# Side-chain preferences of an antibody Fv modelled on NAD(P)H-quinone oxidoreductase subunit I

The binder covers a short helix and its neighbouring loops and strands on a bacterial sequence annotated as NAD(P)H-quinone oxidoreductase subunit I, chloroplastic. All structures and outcomes here are computed, and none has been tested by experiment.

Target: MRGVNELAEVRVFGEKCKSCGLCVAVCPRQVLAIGDKANSRGYYTVVAADQENCAGCALCGLMCPDIALEVYKES

Starting Fv: VH: QVQLVQSGAEVAKPGTSVKLSCKASGYTFDLSAIQWVKQRPGQGLEWIGTIAVLFGVAGYAQKFQGKATLTADKSSKTVYMHLSSLASEDSAVYYCARYDLRPYPKPEYWGQGTSVTVSS VL: DIVMTQSHLSMSTSLGDPVSITCKASQDIGKFVAWYQQKPGQSPRRLIYSLSRRDIGVPDRFTGSGAGTDFTFTISSVQAEDLAVYYCQQHDSLPVTFGGGTKLEIK

Numbering is sequential along each chain. Initially, VH lies over target loop residues K18 to G21, helix residues L22, V24 and A25, and strand residues A33 and I34. VL covers target V26, P28 to Q30, N53 and L59. Each variant is made from, and compared with, the best design so far, called the parent.

## 1. VL S93T

The binder bearing VL S93T is predicted to engage the target about as tightly as the parent does. Serine and threonine at this CDR-L3 position both only graze target P28, so the added methyl group seems to have little to do. The parent stays.

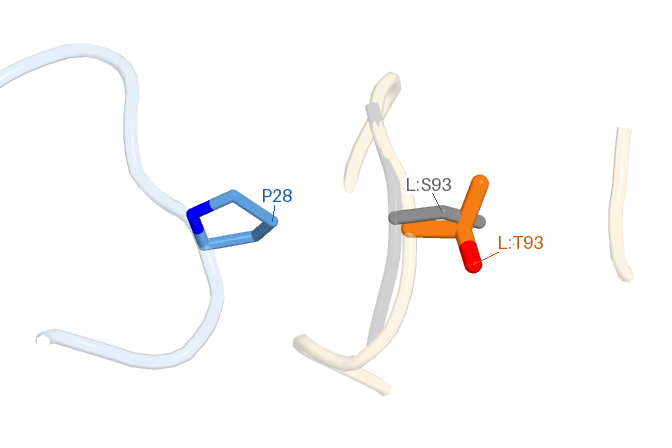
VL S93T beside target P28, with the old side chain in gray, the new one in orange and the target in blue. Here and below, any dashes link polar atoms that lie close in one sampled model; the text follows the consensus of the predictions, so the two can differ.

## 2. VH A58P/Y99R

With VH A58P/Y99R, predicted binding improves. In CDR-H2, proline skims target L22 as alanine did. In CDR-H3, arginine keeps the tyrosine's hydrogen bond to the target A25 backbone but gives up its packing there. VH T50 now packs against A25, and VH R102 forms a salt bridge with target D36. These indirect gains may explain the result, although neither mutation can be credited alone. Both are carried forward.

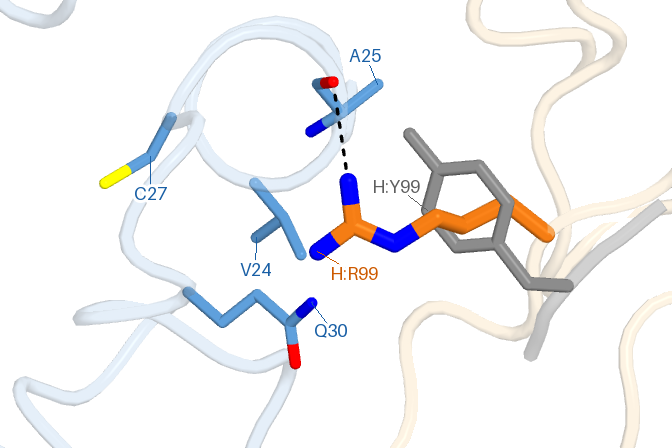
VH Y99R with target V24, A25, C27 and Q30.

## 3. VL F32Y/D92W

Should VL F32Y/D92W be adopted, the target is expected to be held more weakly. In the parent, F32 of CDR-L1 rests against target R29 and N53, while D92 of CDR-L3 binds R29 through a salt bridge and a backbone hydrogen bond. The variant cannot be placed reliably, so its contacts are unknown. Losing the acid is a plausible cause, but the tyrosine may contribute. Neither is kept.

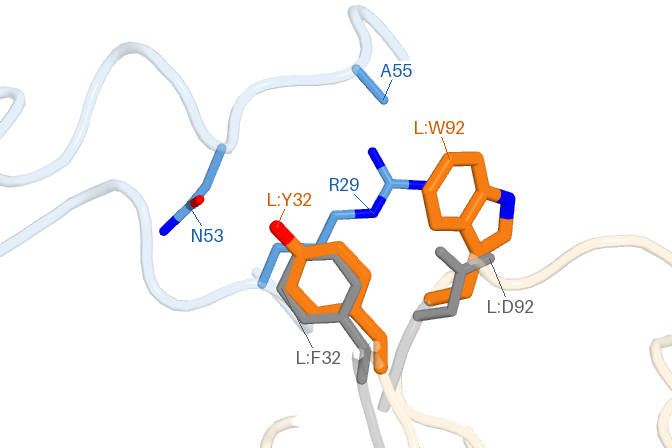
VL F32Y/D92W with target R29, N53 and A55.

## 4. VH A52V

Introducing VH A52V decreases predicted affinity. The parent's alanine, in CDR-H2, sits against target C20, G21 and L22. Valine yields no trustworthy model of the complex, but a branched side chain may be too large for so close an approach to the target backbone. Alanine remains.

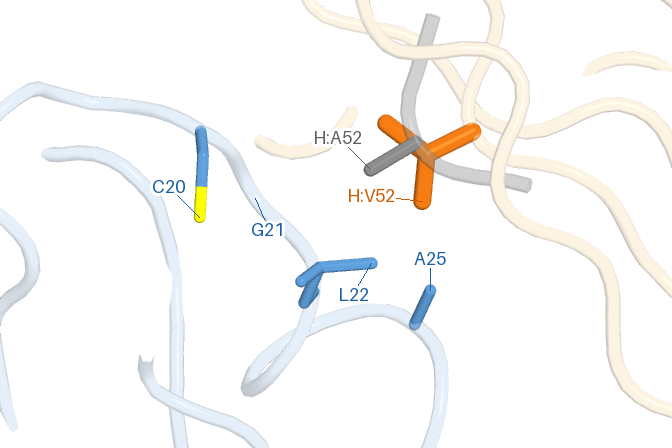
VH A52V with target C20, G21, L22 and A25.

## 5. VH A33L and VL D92F

For VH A33L with VL D92F, the computed trend in binding is downward. The CDR-H1 leucine packs on target V24 and A25, where alanine hardly reached A25. Phenylalanine keeps the backbone hydrogen bond to target R29 but trades the salt bridge for packing.

Elsewhere, VL R53 gains a salt bridge to target D50, while VH F55, V57 and L101 lose their packing on target K18, C20 and A25, respectively. Crowding in VH or the missing charge in VL could be responsible, and both mutations are dropped.

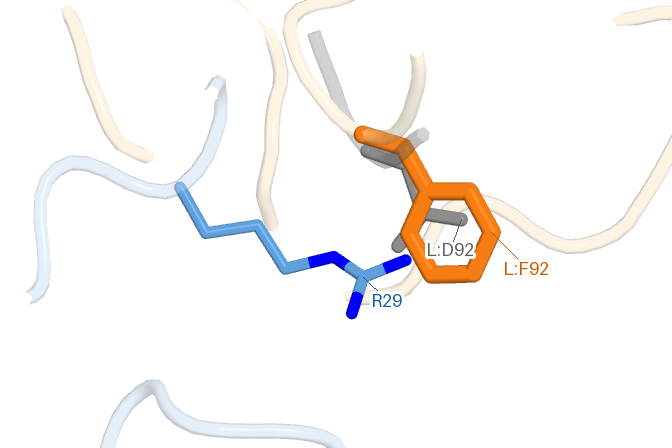
VL D92F with target R29.

## 6. VH L31F

The binder bearing VH L31F is modelled as engaging the target more tightly than the parent. This CDR-H1 leucine touched target I34 in the starting design but has no persistent contact in the parent. Phenylalanine packs against both I34 and target Y44, suggesting that a longer, flat ring can reach this hydrophobic patch. The variant becomes the parent.

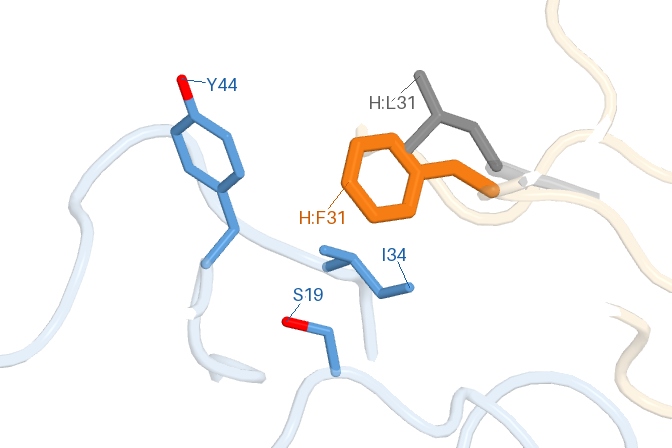
VH L31F with target S19, I34 and Y44.

## 7. VH P103L

With VH P103L, predicted binding gets better. Proline, in CDR-H3, packed only on target A33. Leucine also reaches target V47 and forms a backbone-to-backbone hydrogen bond with target I34. Unlike proline, it has an amide hydrogen to offer a strand edge, which probably helps alongside the wider packing. The salt bridge from VH R102 to target D36 disappears, but the mutation is carried forward.

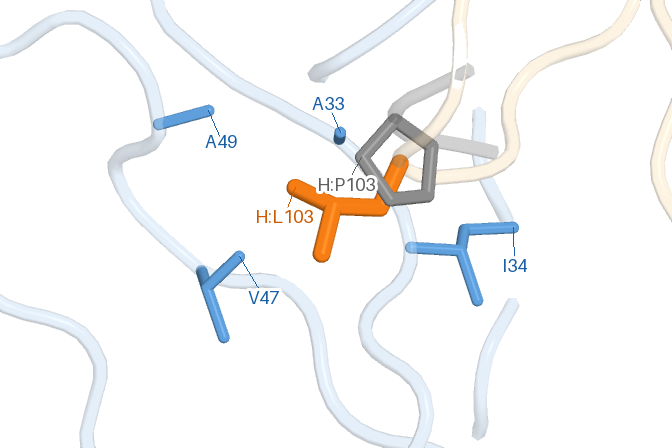
VH P103L with target A33, I34, V47 and A49.

## 8. VL S93T

Should VL S93T be adopted in the present parent, the target is expected to be held about equally tightly. Both side chains again only brush target P28. Neighbouring VL D92 loses its backbone hydrogen bond to target R29, with no clear net cost. Serine stays.

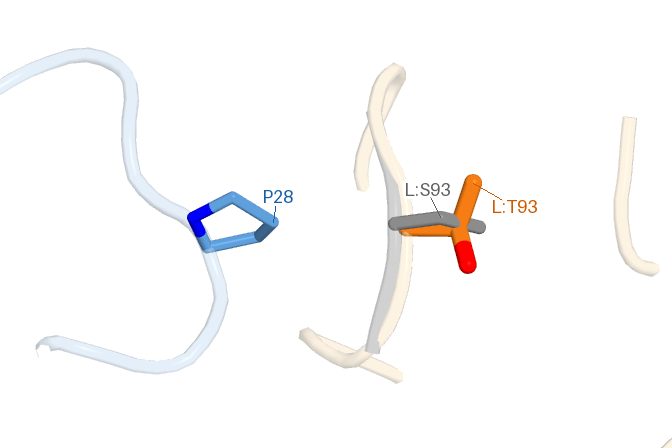
VL S93T with target P28.

## 9. VH F55Y/Y104N

Introducing VH F55Y/Y104N increases predicted affinity. The CDR-H2 tyrosine preserves phenylalanine's packing on target K18 and C20 and adds a hydrogen bond to the K18 backbone, as suits a ring lying beside an exposed loop. In CDR-H3, Y104 scarcely met target D36, and asparagine makes no lasting contact. The new hydrogen bond is an attractive explanation, but the mutations are not tested separately. Both enter the parent.

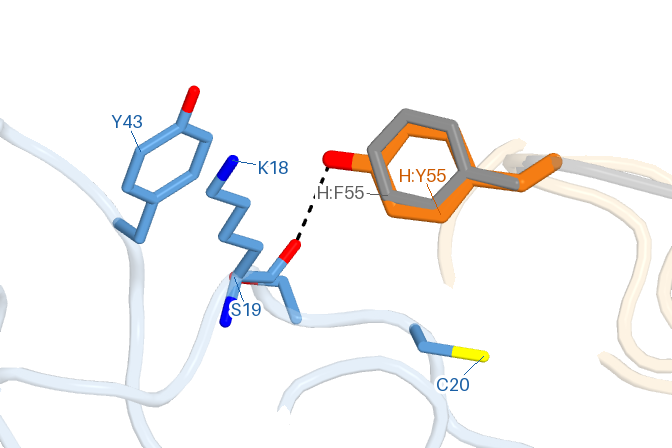
VH F55Y with target K18, S19, C20 and Y43.

## 10. VL F32D

For VL F32D, computed binding falls steeply. Phenylalanine packed on target R29 and N53; aspartate still touches R29, forms salt bridges with it and target R2, and hydrogen-bonds to N53. The VL I29 backbone also bonds to R2, and VL K31 gains a salt bridge to target D50 and packing on N53.

These gains do not explain the decline. Possibly the polar contacts cannot repay the loss of the ring and the cost of stripping water from a carboxylate. Phenylalanine is retained.

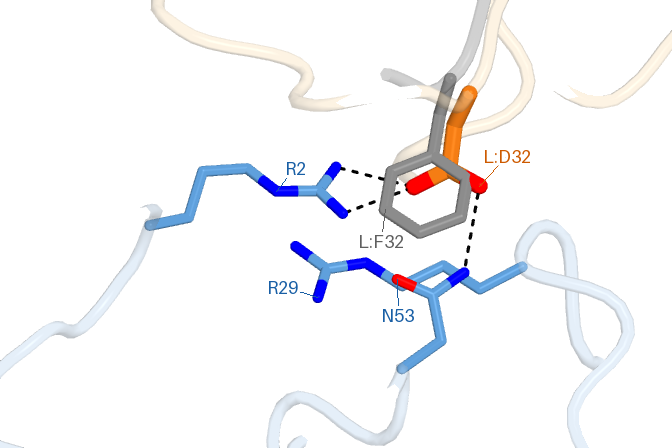
VL F32D with target R2, R29 and N53.

## 11. VL D92M

The binder bearing VL D92M is predicted to engage the target less tightly than the parent. Methionine keeps the backbone hydrogen bond and packs on target R29, but cannot form the salt bridge. VH F31 also loses contact with target Y44. Nonpolar packing appears a poor substitute for charge pairing here, and aspartate stays.

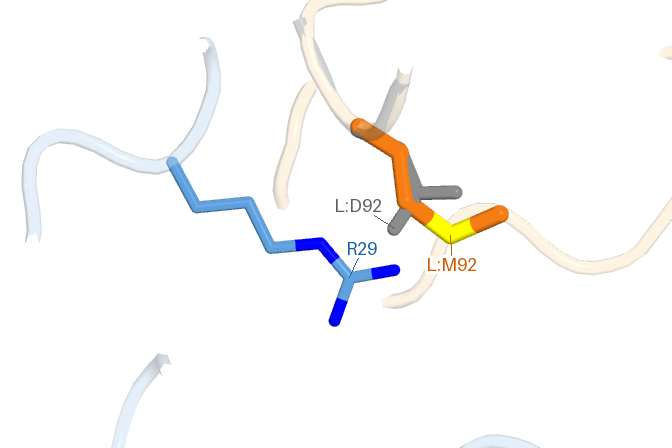
VL D92M with target R29.

## 12. VH L101I

With VH L101I, predicted binding gets far worse. The CDR-H3 leucine packs among target G21, V24, A25 and I34 and pairs its backbone with I34. Isoleucine preserves all this except the A25 contact. VH A33 now touches A25 and the VL D28 backbone bonds to target R2, while VH F31 leaves target Y44.

Such modest changes hardly account for the size of the loss, although branching nearer the backbone may fit this site badly. The mutation is discarded.

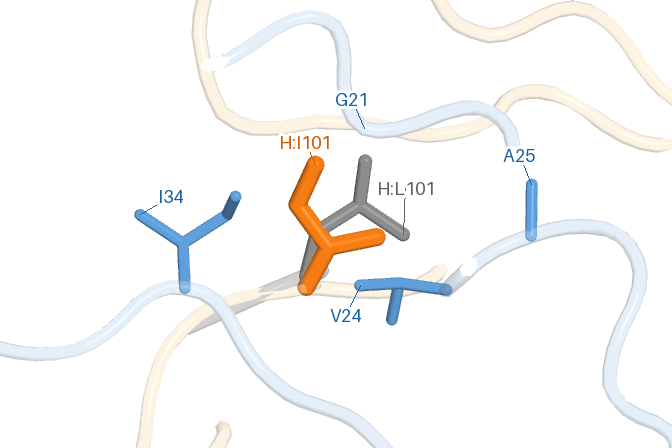
VH L101I with target G21, V24, A25 and I34.

## 13. VH L101D

Should VH L101D be adopted, the target is expected to be held much more weakly. Aspartate retains the backbone bond to target I34 and touches V24 and I34, but loses G21 and A25. VH F31 shifts from target I34 and Y44 to S19 and Y43, VH A52 leaves target G21, and VH L54 gains target C20. A charge in this nonpolar site probably unsettles the surrounding loops. Together with isoleucine, this suggests that both shape and hydrophobicity matter. Leucine remains.

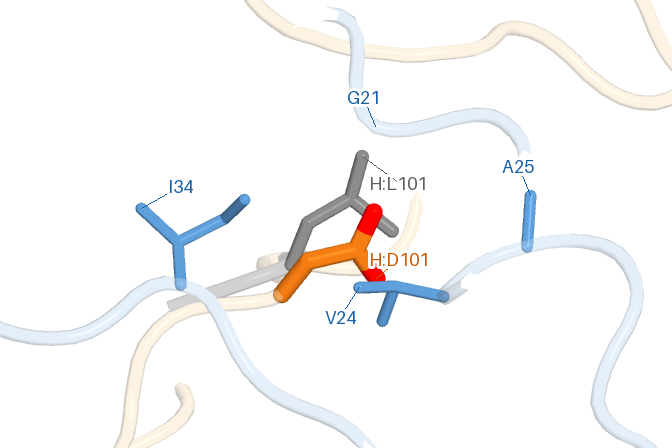
VH L101D with target G21, V24, A25 and I34.

## 14. VL D92R

Introducing VL D92R lowers predicted affinity. Arginine keeps the backbone hydrogen bond and packs against target R29, but replaces the salt bridge with a close approach of like charges. VH F31 again loses target Y44. Every variant lacking D92 has fared worse, which points to the missing acid as a shared cause. The parent is unchanged.

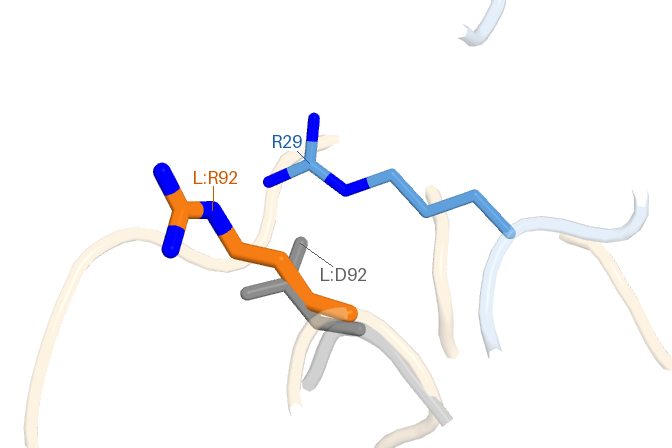
VL D92R with target R29.

## 15. VH L54D/L103F

For VH L54D/L103F, the computed direction of binding is sharply downward. In CDR-H2, leucine packed on target S19, whereas aspartate only grazes S19 and C20. At VH 103, phenylalanine keeps no stable contact, forfeiting leucine's packing on target A33, G35 and V47 and its backbone bond to I34. VH F31 also loses target Y44. The ring may be too bulky for the strand edge, though the aspartate could share the blame. Neither is kept.

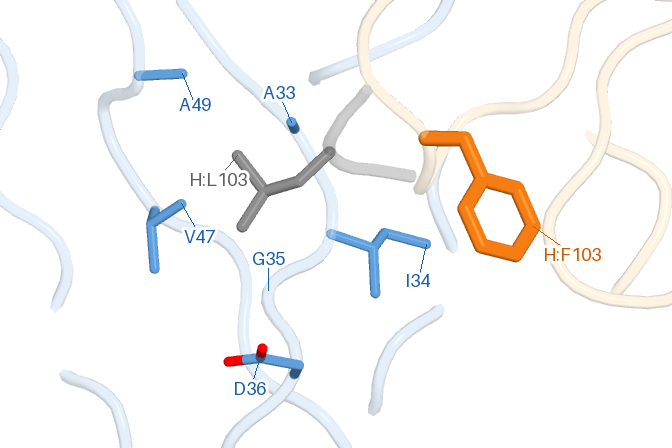
VH L103F with target A33, I34, G35, D36, V47 and A49.

## 16. VH V57A

The binder bearing VH V57A is predicted to engage the target more tightly than the parent. Valine, in CDR-H2, packed on target C20 and L22, while alanine touches only L22. The contacts do not explain the gain, although a smaller side chain might let the loop settle with less strain. The mutation is kept.

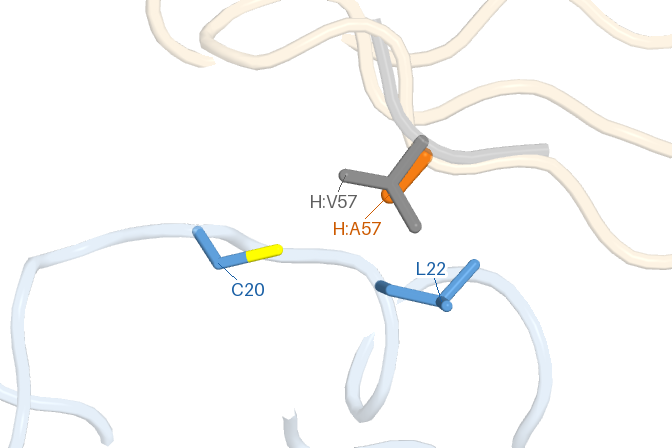
VH V57A with target C20 and L22.

## The resulting design and what the target favors

The best design carries VH L31F/F55Y/V57A/A58P/Y99R/P103L/Y104N, with VL unchanged. Its interface is modelled with confidence, and its predicted binding is far better than that of the starting Fv.

Final Fv: VH: QVQLVQSGAEVAKPGTSVKLSCKASGYTFDFSAIQWVKQRPGQGLEWIGTIAVLYGAPGYAQKFQGKATLTADKSSKTVYMHLSSLASEDSAVYYCARRDLRLNPKPEYWGQGTSVTVSS VL: DIVMTQSHLSMSTSLGDPVSITCKASQDIGKFVAWYQQKPGQSPRRLIYSLSRRDIGVPDRFTGSGAGTDFTFTISSVQAEDLAVYYCQQHDSLPVTFGGGTKLEIK

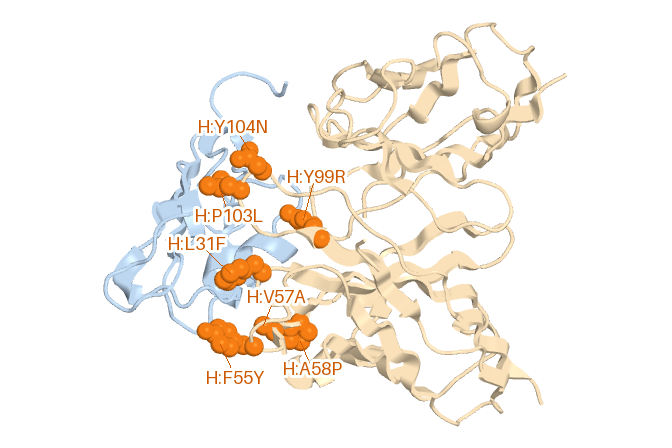
The whole final complex, with the target in pale blue, the binder in pale orange and the side chains that differ from the start as orange spheres.

The predictions favor closely fitted hydrophobic side chains on the target's helix and strand edge. Leucine suits VH 101, among target G21, V24, A25 and I34, and VH 103, against target A33, G35 and V47; both pair their backbones with I34. Phenylalanine at VH 31 extends this packing to target Y44.

Around target C20 to L22, alanine is preferred to valine at VH 52 and 57. VH Y55 and R99 hydrogen-bond to the backbones of target K18 and, in the final model, V24, though each arrived with a second mutation. Target R29 is best served by a ring at VL 32 and an acid at VL 92. VL H91 and L94 hold the adjacent target P28 but are untested, and VL 93 accepts serine or threonine.

The predictions argue against isoleucine or aspartate at VH 101, aspartate at VL 32, and neutral or positive replacements at VL 92. More tentatively, they disfavor added bulk at VH 33 or 103 and an acid at VH 54, each seen only in a double mutant.